The target was a sulfurtransferase from Gammaproteobacteria. Its binding site was mostly helical, with aromatic side chains set among charged and polar ones.

The target sequence: MEEDWSREIAERRARHRGIELQDGHWEVIRFLRQYYSAYGPVTHARELTRALESRFADRGGSRYLYRLFPHGPVVEGCHIAGLAPPAGSRNSSFGSVM

The starting binder, a nanobody: QVQLQESGGGLVQPGGSLRLSCAASGDTSSIDLVGWYRQAPGHQRELVAVKFSGGGEIYTESVKGRFTISRDNARKMVYLQMNSLKPEDTAVYYCNAAIFSTSPDDFKPKIYWGQGTQVTVSS

Co-folded model of the target and the binder:
């Protein structure tokens, strides 16, 4: 996790990507930072994707998450939350990163 | 505060079954996630299973179809049913619980671990 991260930095990063952070975005950001804090550096993009979809299933899961973060809830969400995304979160390295 | 105490570990033959139990005490109604991790000597602690308060479950690939996490809120218990055990499952198994902050400016969860219970699958 980035030591100097703040809400203001998150808002700036989101605006650079055309996203205005609303309550739903902040729920995802709080989840991601707390998940990383609880479980350490995420080495599996698939695990993080499933954690997000499971946590937000009552809001619509993947469909809801892509509405919040159009270029990918893992990649965009981690970037805005000041977290290193799992390796290969978009390409053929999706899955295990040991 | 939450305190976790595991039980149910032991020696079992390959193909056998064990059920691990984790007794939770304290402020257990606020728990957002429960989980089981394991650590073999010389290896990093790895996720085995997580159960979200909303009902979702996640398993590491090597245990899918063999292990089942469950939670009994009335008895304040978390379980890991382990079937078709293999020598590779030999490890210390840890119960885990997390309480996520609901405060808008607090991004740090409260994390609780048990002391661990040894599972040995003889080859």
């Amino acid at each position: 996790m980035e030591e100097d991260w703040s809400r203001e930095i998150a808002e700036r990063r989101a605006r650079h990507r055309g996203i205005e952070l609303q309550d739903g975005h902040w729920e995802v950001i709080r989840f991601l930072r707390q998940y990383y804090s609880a479980y350490g550096p995420v080495t599996h993009a698939r695990e993080l994707t499933r954690a997000l979809e499971s946590r937000f299933a009552d809001r619509g899961g993947s469909r809801y998450l892509y509405r919040l973060f159009p270029h990918g809830p893992v990649v965009e969400g981690c970037h805005i939350a000041g977290l290193a995304p799992p390796a290969g979160s978009r390409n053929s390295s999706f899955g295990s990163v040991m | 505060q939450v305190q976790l105490q595991e039980s149910g570990g032991g020696l079992v033959q390959p193909g056998g079954s064990l059920r691990l139990s984790c007794a939770a005490s304290g402020d257990t109604s606020s728990i957002d996630l429960v989980g089981w991790y394991r650590q073999a000597p010389g290896h990093q602690r790895e996720l085995v299973a997580v159960k979200f308060s909303g009902g979702g479950e996640i398993y590491t690939e090597s245990v899918k179809g063999r292990f089942t996490i469950s939670r009994d809120n009335a008895r304040k218990m978390v379980y890991l049913q382990m079937n078709s055990l293999k020598p590779e499952d030999t490890a210390v198994y840890y119960c885990n619980a997390a309480i996520f902050s609901t405060s808008p400016d607090d991004f740090k969860p409260k994390i609780y671990w048990g002391q661990g219970t040894q599972v040995t699958v003889s080859s």

Residues are numbered sequentially along each chain, not by an antibody scheme, and every mutation was in the binder. All the structures and binding outcomes here came from prediction, and none was measured.

In the first variant, Ile58→Thr in CDR2 with Ile99→Val and Pro109→Gln in CDR3 made predicted binding far worse. The isoleucines had only grazed the target, while Pro109 had rested on its Gln34, Ser37 and Ala38. No reliable pose emerged, so the loss of a loop-stiffening proline was only one possible cause.

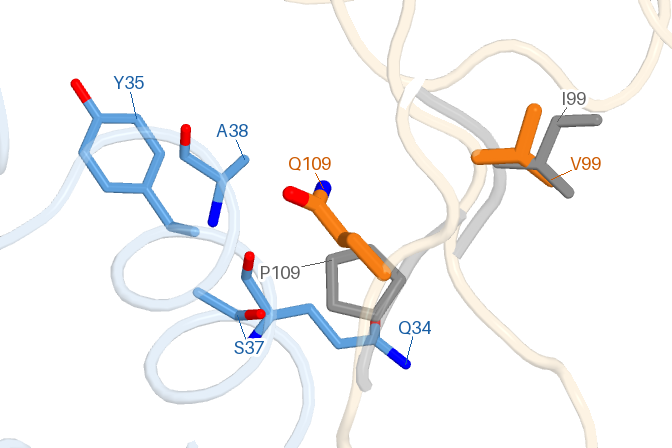
Pro109→Gln and Ile99→Val, with old side chains in gray, new ones in orange, and target Gln34, Tyr35, Ser37 and Ala38 in blue. These views use one predicted model apiece and draw its polar contacts as dashes; the description keeps to bonds found in a majority of the models.

Once Gly56→His and Lys108→Leu were added to the starting design, its hold on the target was expected to tighten. In CDR2, Gly56 had merely brushed target Ser54, whereas histidine lay against target Arg50 and Ala51, plausibly covering surface that glycine could not. Leu108 stayed at the fringe, and neighboring Pro109 lost touch with target Ala38. Both mutations were carried forward.

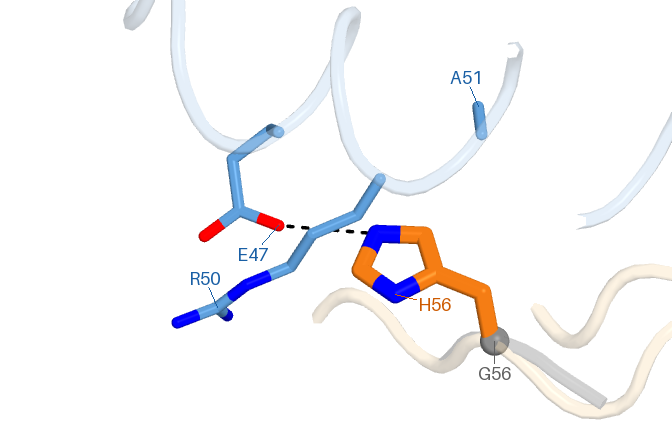
Gly56→His near target Glu47, Arg50 and Ala51, with the old binder laid onto the new pose.

With Leu33→Ile in CDR1 and Phe100→Leu in CDR3, the binder was predicted to fall far short of the best design so far. Ile33 still met target Tyr39, and Leu100 kept target Phe31 and Gln34 but no longer reached Tyr35. Either that gap or isoleucine's different branching could have mattered.

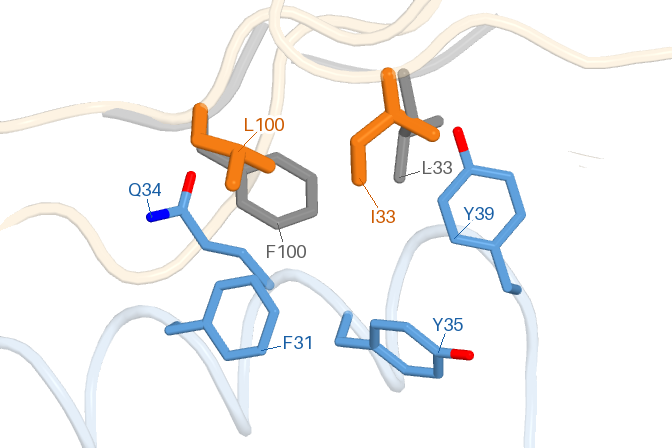
Phe100→Leu and Leu33→Ile beside target Phe31, Gln34, Tyr35 and Tyr39.

Next came Gly55→Glu, Asp106→Gln and Phe107→Val, and computed affinity dropped sharply. The first two positions had made little or no contact, but Phe107 in CDR3 had nestled among target Trp5, Arg7, Trp26, Arg30 and Arg33. The variant could not be placed with confidence, perhaps because valine was too small for that pocket.

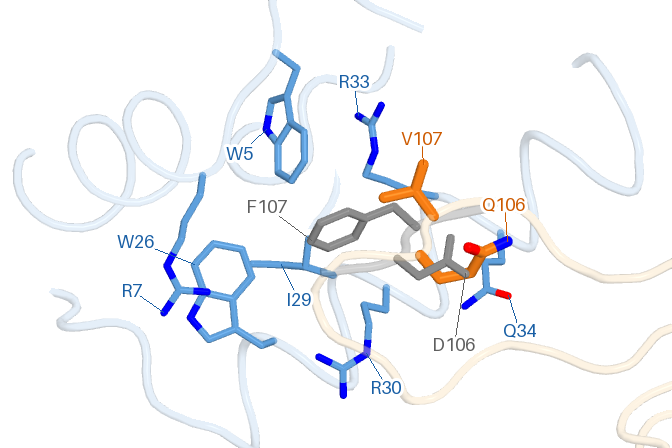
Phe107→Val and Asp106→Gln with target Trp5, Trp26, Arg30, Arg33 and Gln34.

Gly54→Val, Phe100→Val and Pro104→Leu were together predicted to reduce affinity greatly. Gly54 had been peripheral, Phe100 had covered target Phe31, Gln34 and Tyr35, and Pro104 had made a backbone hydrogen bond to target Arg7. Shorter reach and a floppier CDR3 were plausible causes, though there was no trustworthy pose to check.

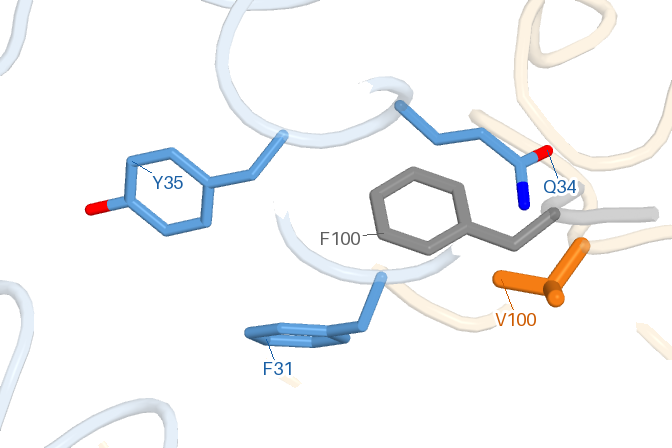
Phe100→Val laid onto the earlier design's pose, near target Phe31, Gln34 and Tyr35.

Pro104→Asp with Phe107→Met made the nanobody a much poorer predicted binder. Asp104 traded the backbone hydrogen bond for salt bridges to target Arg7 and Arg30, while Met107 stayed in the pocket but lost Arg7. The new charge pairs apparently could not make up for losing the flat ring, the rigid proline, or both.

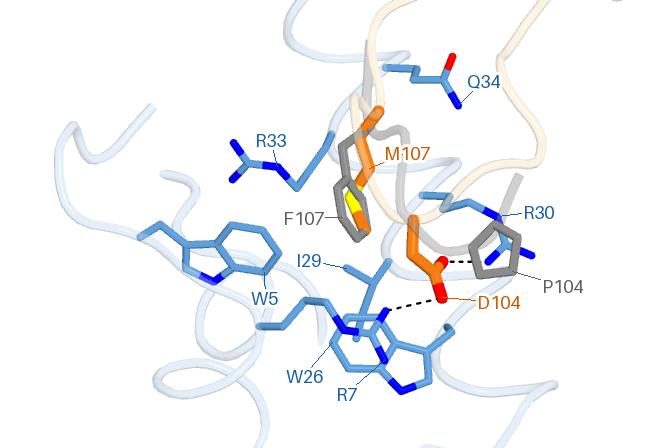
Phe107→Met and Pro104→Asp with target Trp5, Arg7, Trp26, Arg30 and Arg33.

When Ile58→Asn and Phe107→Glu were present, the modelled hold loosened drastically, leaving no convincing pose. Ile58 had only skimmed target Tyr35 and Glu47, so the binder's Phe107 seemed the greater loss. Glutamate might complement the pocket's arginines, but burying a charge against tryptophans is usually costly.

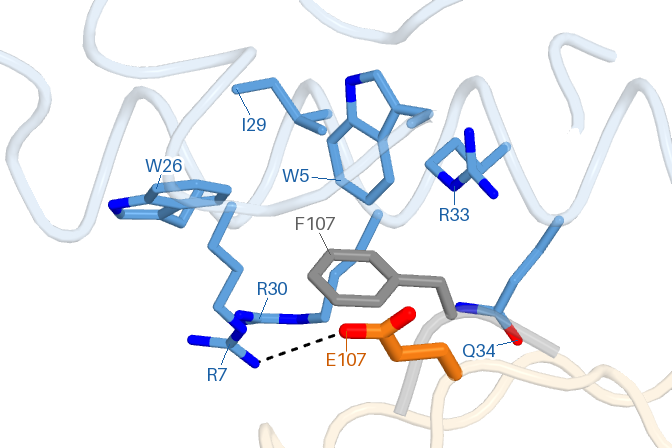
Phe107→Glu among target Trp5, Arg7, Trp26, Arg30 and Arg33.

With Ser103→Asn and Phe107→Met in place, predicted binding trailed the best design so far by a wide margin. Position 103 hardly touched target Arg30 before or after, while Met107 again lost target Arg7. This suggested that a flexible hydrophobic chain was a poor substitute for the ring.

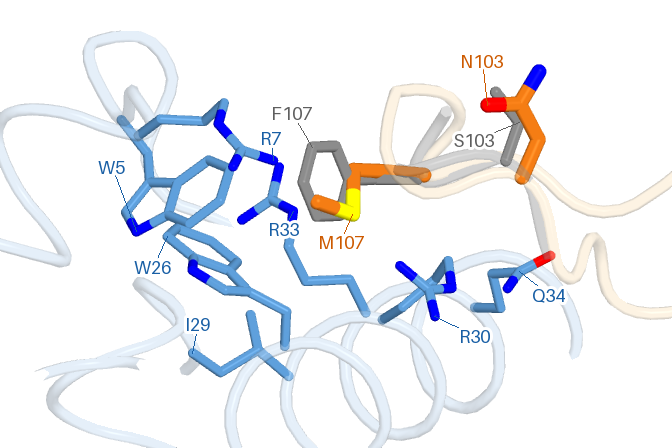
Phe107→Met and Ser103→Asn near target Trp5, Arg7, Trp26, Arg30 and Arg33.

The next variant paired Phe100→Val with Asp106→Leu, and expected affinity worsened greatly. Asp106 had sat at the edge of target Arg30 and Gln34, close to the patch under the binder's Phe100. As with the earlier valine at 100, no dependable pose resulted, hinting that a short side chain branched near the backbone fitted badly.

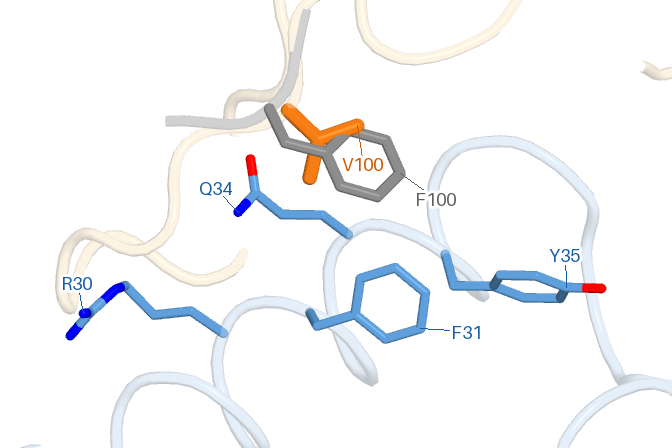
Phe100→Val laid onto the earlier design's pose, beside target Arg30, Phe31, Gln34 and Tyr35.

Gly54→Ser and the reversion Leu108→Lys came out roughly neutral for predicted affinity and were not kept. The new serine turned a glancing contact with the target's own Ser54 into a hydrogen bond, while Lys108 remained marginal. Unless these effects cancelled, the earlier gain probably owed more to the binder's His56 than to Leu108.

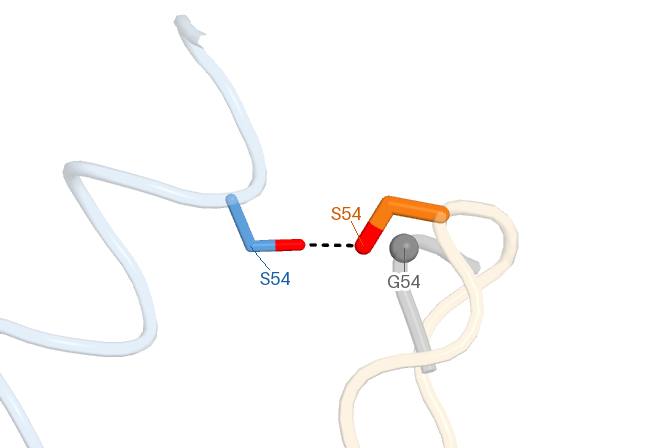
Binder Gly54→Ser opposite target Ser54.

Gly54→Lys, Phe100→Tyr and Phe107→Trp made modelled binding far weaker. Lys54 remained peripheral, Tyr100 lost target Tyr35, and Trp107 kept the same pocket partners. Binder Asp106 even gained a backbone hydrogen bond to target Gln34. The bulkier rings may have fitted awkwardly, but the contacts did not explain so large a drop.

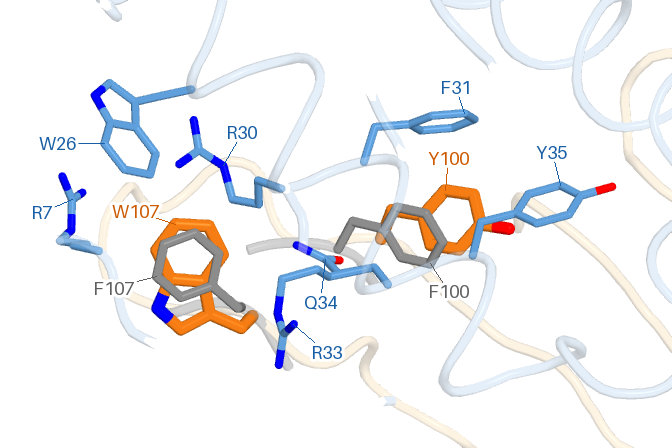
Phe107→Trp and Phe100→Tyr with target Trp26, Arg30, Phe31, Gln34 and Tyr35.

Given His56→Val, Phe100→Leu and Ile111→Val, the binder's grip was predicted to tighten, and this became the best design so far. Val56 kept target Arg50 and Ala51 and added Glu47, while Leu100 gave up target Tyr35 and Val111 drew back from target Ala38. Elsewhere, binder Asp32 gained a salt bridge to target Arg55, Leu33 reached target Tyr35, and Asn96 hydrogen-bonded to target Tyr39.

Leu100 had earlier fared badly alongside Ile33, so context seemed to matter. Here Leu33 may have taken over the contact that phenylalanine left behind, though no single mutation could be credited.

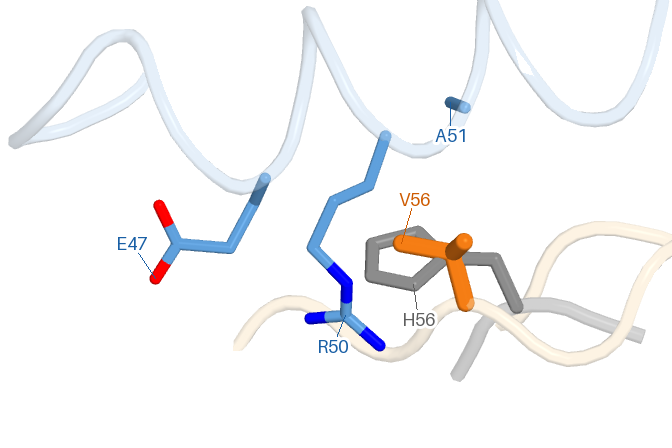
His56→Val beside target Glu47, Arg50 and Ala51.

With Asp32→Trp and Pro104→Tyr, the binder was expected to underperform that design badly. Trp32 exchanged the salt bridge for contact with target Phe31 and Tyr35, and Tyr104 engaged target Arg7 more closely but lost a backbone hydrogen bond to Arg30. Despite new contacts nearby, binder Leu33 left target Tyr35, and framework Tyr37 left target Ala38 and Tyr39. The added bulk may have shifted the whole binding face.

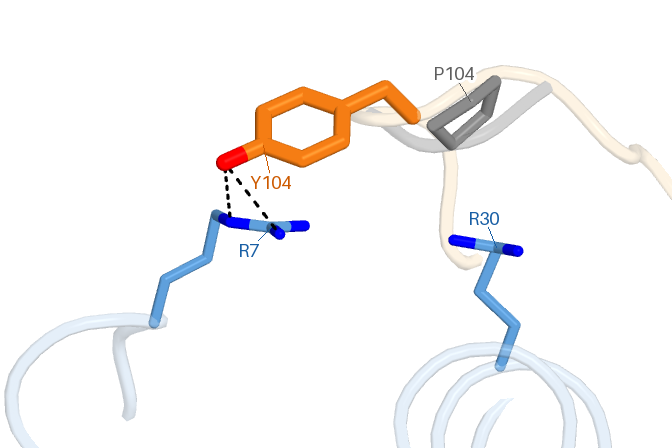
Pro104→Tyr near target Arg7 and Arg30.

Ile58→Leu, Leu100→Ile and Pro109→Met followed, and computed affinity fell steeply. Ile58 had by now settled against target Val42 and Glu47, Leu100 against target Phe31 and Gln34, and Pro109 against target Gln34 and Ser37. All the replacements were hydrophobic, which pointed to shape or loop stiffness, although the pose was too uncertain to tell.

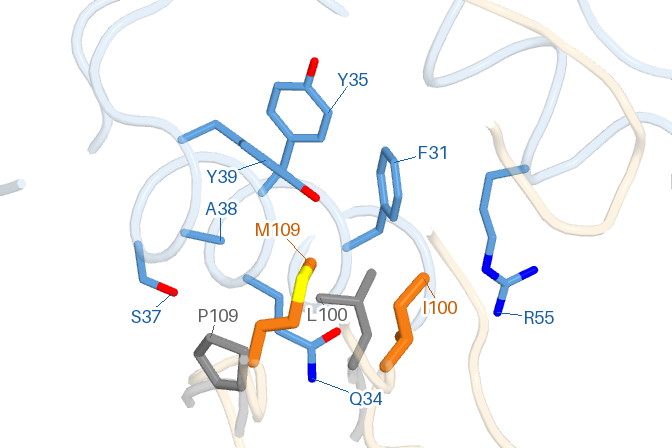
Pro109→Met and Leu100→Ile with target Phe31, Gln34, Tyr35 and Ser37.

Asp32→Asn, Val56→Tyr and Pro109→Ile were predicted to cut affinity severely. They removed the charge that had paired with target Arg55, put a large ring where valine had lain against the helix, and again replaced the proline. Without a credible pose, these possible causes could not be separated.

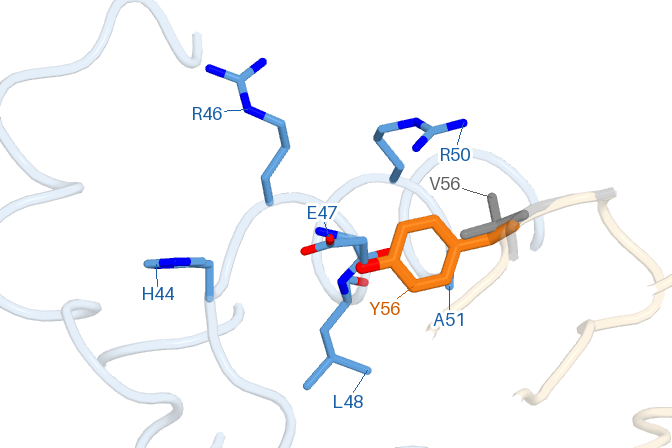
Val56→Tyr laid onto the earlier design's pose, near target Glu47, Arg50 and Ala51.

Asn96→Ser, Ser101→Gly and Leu108→Tyr made expected binding much worse. Ser96 kept the hydrogen bond to target Tyr39 but no longer packed against it, Gly101 kept the backbone bond to target Gln34, and Tyr108 stayed marginal. CDR3 gained contacts elsewhere, but binder Asp32 lost its salt bridge. Those losses, or glycine's flexibility, may have outweighed the gains.

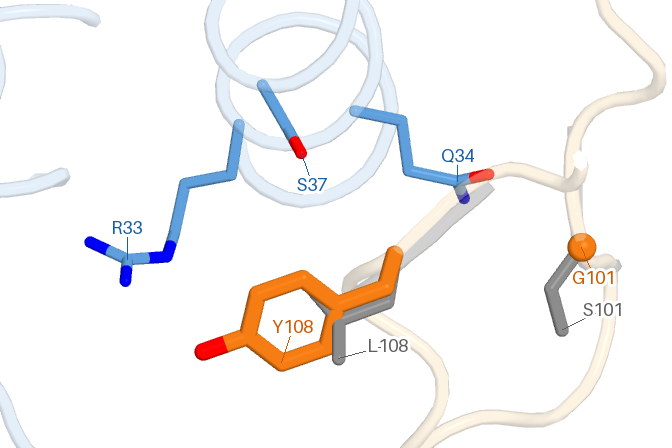
Leu108→Tyr and Ser101→Gly beside target Arg33, Gln34 and Ser37.

Once Val50→Glu and Asp105→Gln were present, the predicted hold loosened greatly. Val50 in CDR2 had rested on target Tyr39, whereas glutamate hydrogen-bonded to Tyr35 instead, and position 105 lost its faint contact with target Arg7. Binder Val111 moved onto target Ala38, but Tyr37 lost its hydrogen bond to that residue and Asp32 lost its salt bridge. A charge probably sat poorly in this aromatic patch.

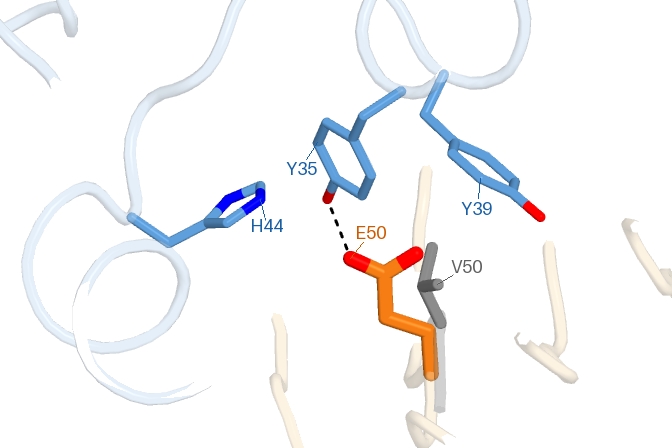
Val50→Glu near target Tyr35, Tyr39 and His44.

The best design overall differed from the start by Gly56→Val, Phe100→Leu, Lys108→Leu and Ile111→Val, and was predicted to bind far better.

Its sequence: QVQLQESGGGLVQPGGSLRLSCAASGDTSSIDLVGWYRQAPGHQRELVAVKFSGGVEIYTESVKGRFTISRDNARKMVYLQMNSLKPEDTAVYYCNAAILSTSPDDFLPKVYWGQGTQVTVSS

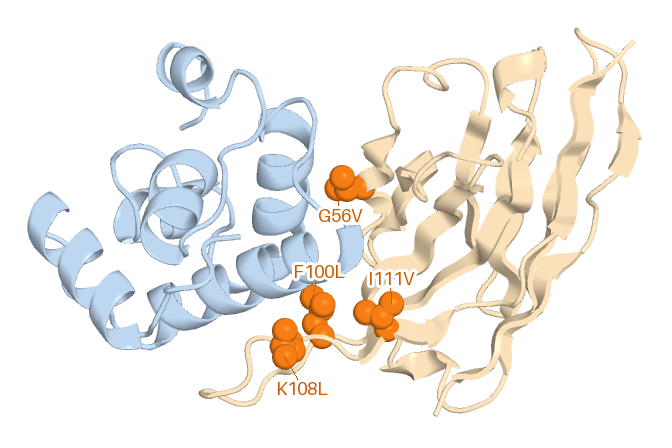
The final complex, with the target in pale blue, the binder in pale orange, and side chains that differ from the start as orange spheres.

Against this target, the predictions favored phenylalanine at binder position 107 for the tryptophan and arginine pocket, and compact hydrophobic residues at 56 and 58 around target Glu47. Position 100 suited phenylalanine or, in the right company, leucine. Binder Leu33, Tyr37, Val50, Phe52 and Asn96 covered the target's Tyr35 and Tyr39 patch, with acidic Asp32 pairing with target Arg55. In CDR3, Ser101 and Pro104 supplied backbone hydrogen bonds, and Pro109 lay against the helix.

The predictions disfavored variants that replaced binder Phe107 or either of those prolines, put valine, isoleucine or tyrosine at 100, removed the charge at 32, or added one at 50. Each of these came with other mutations, so the individual lessons remained inferences, but extra polar contacts repeatedly failed to lift predicted binding when the existing packing was disturbed.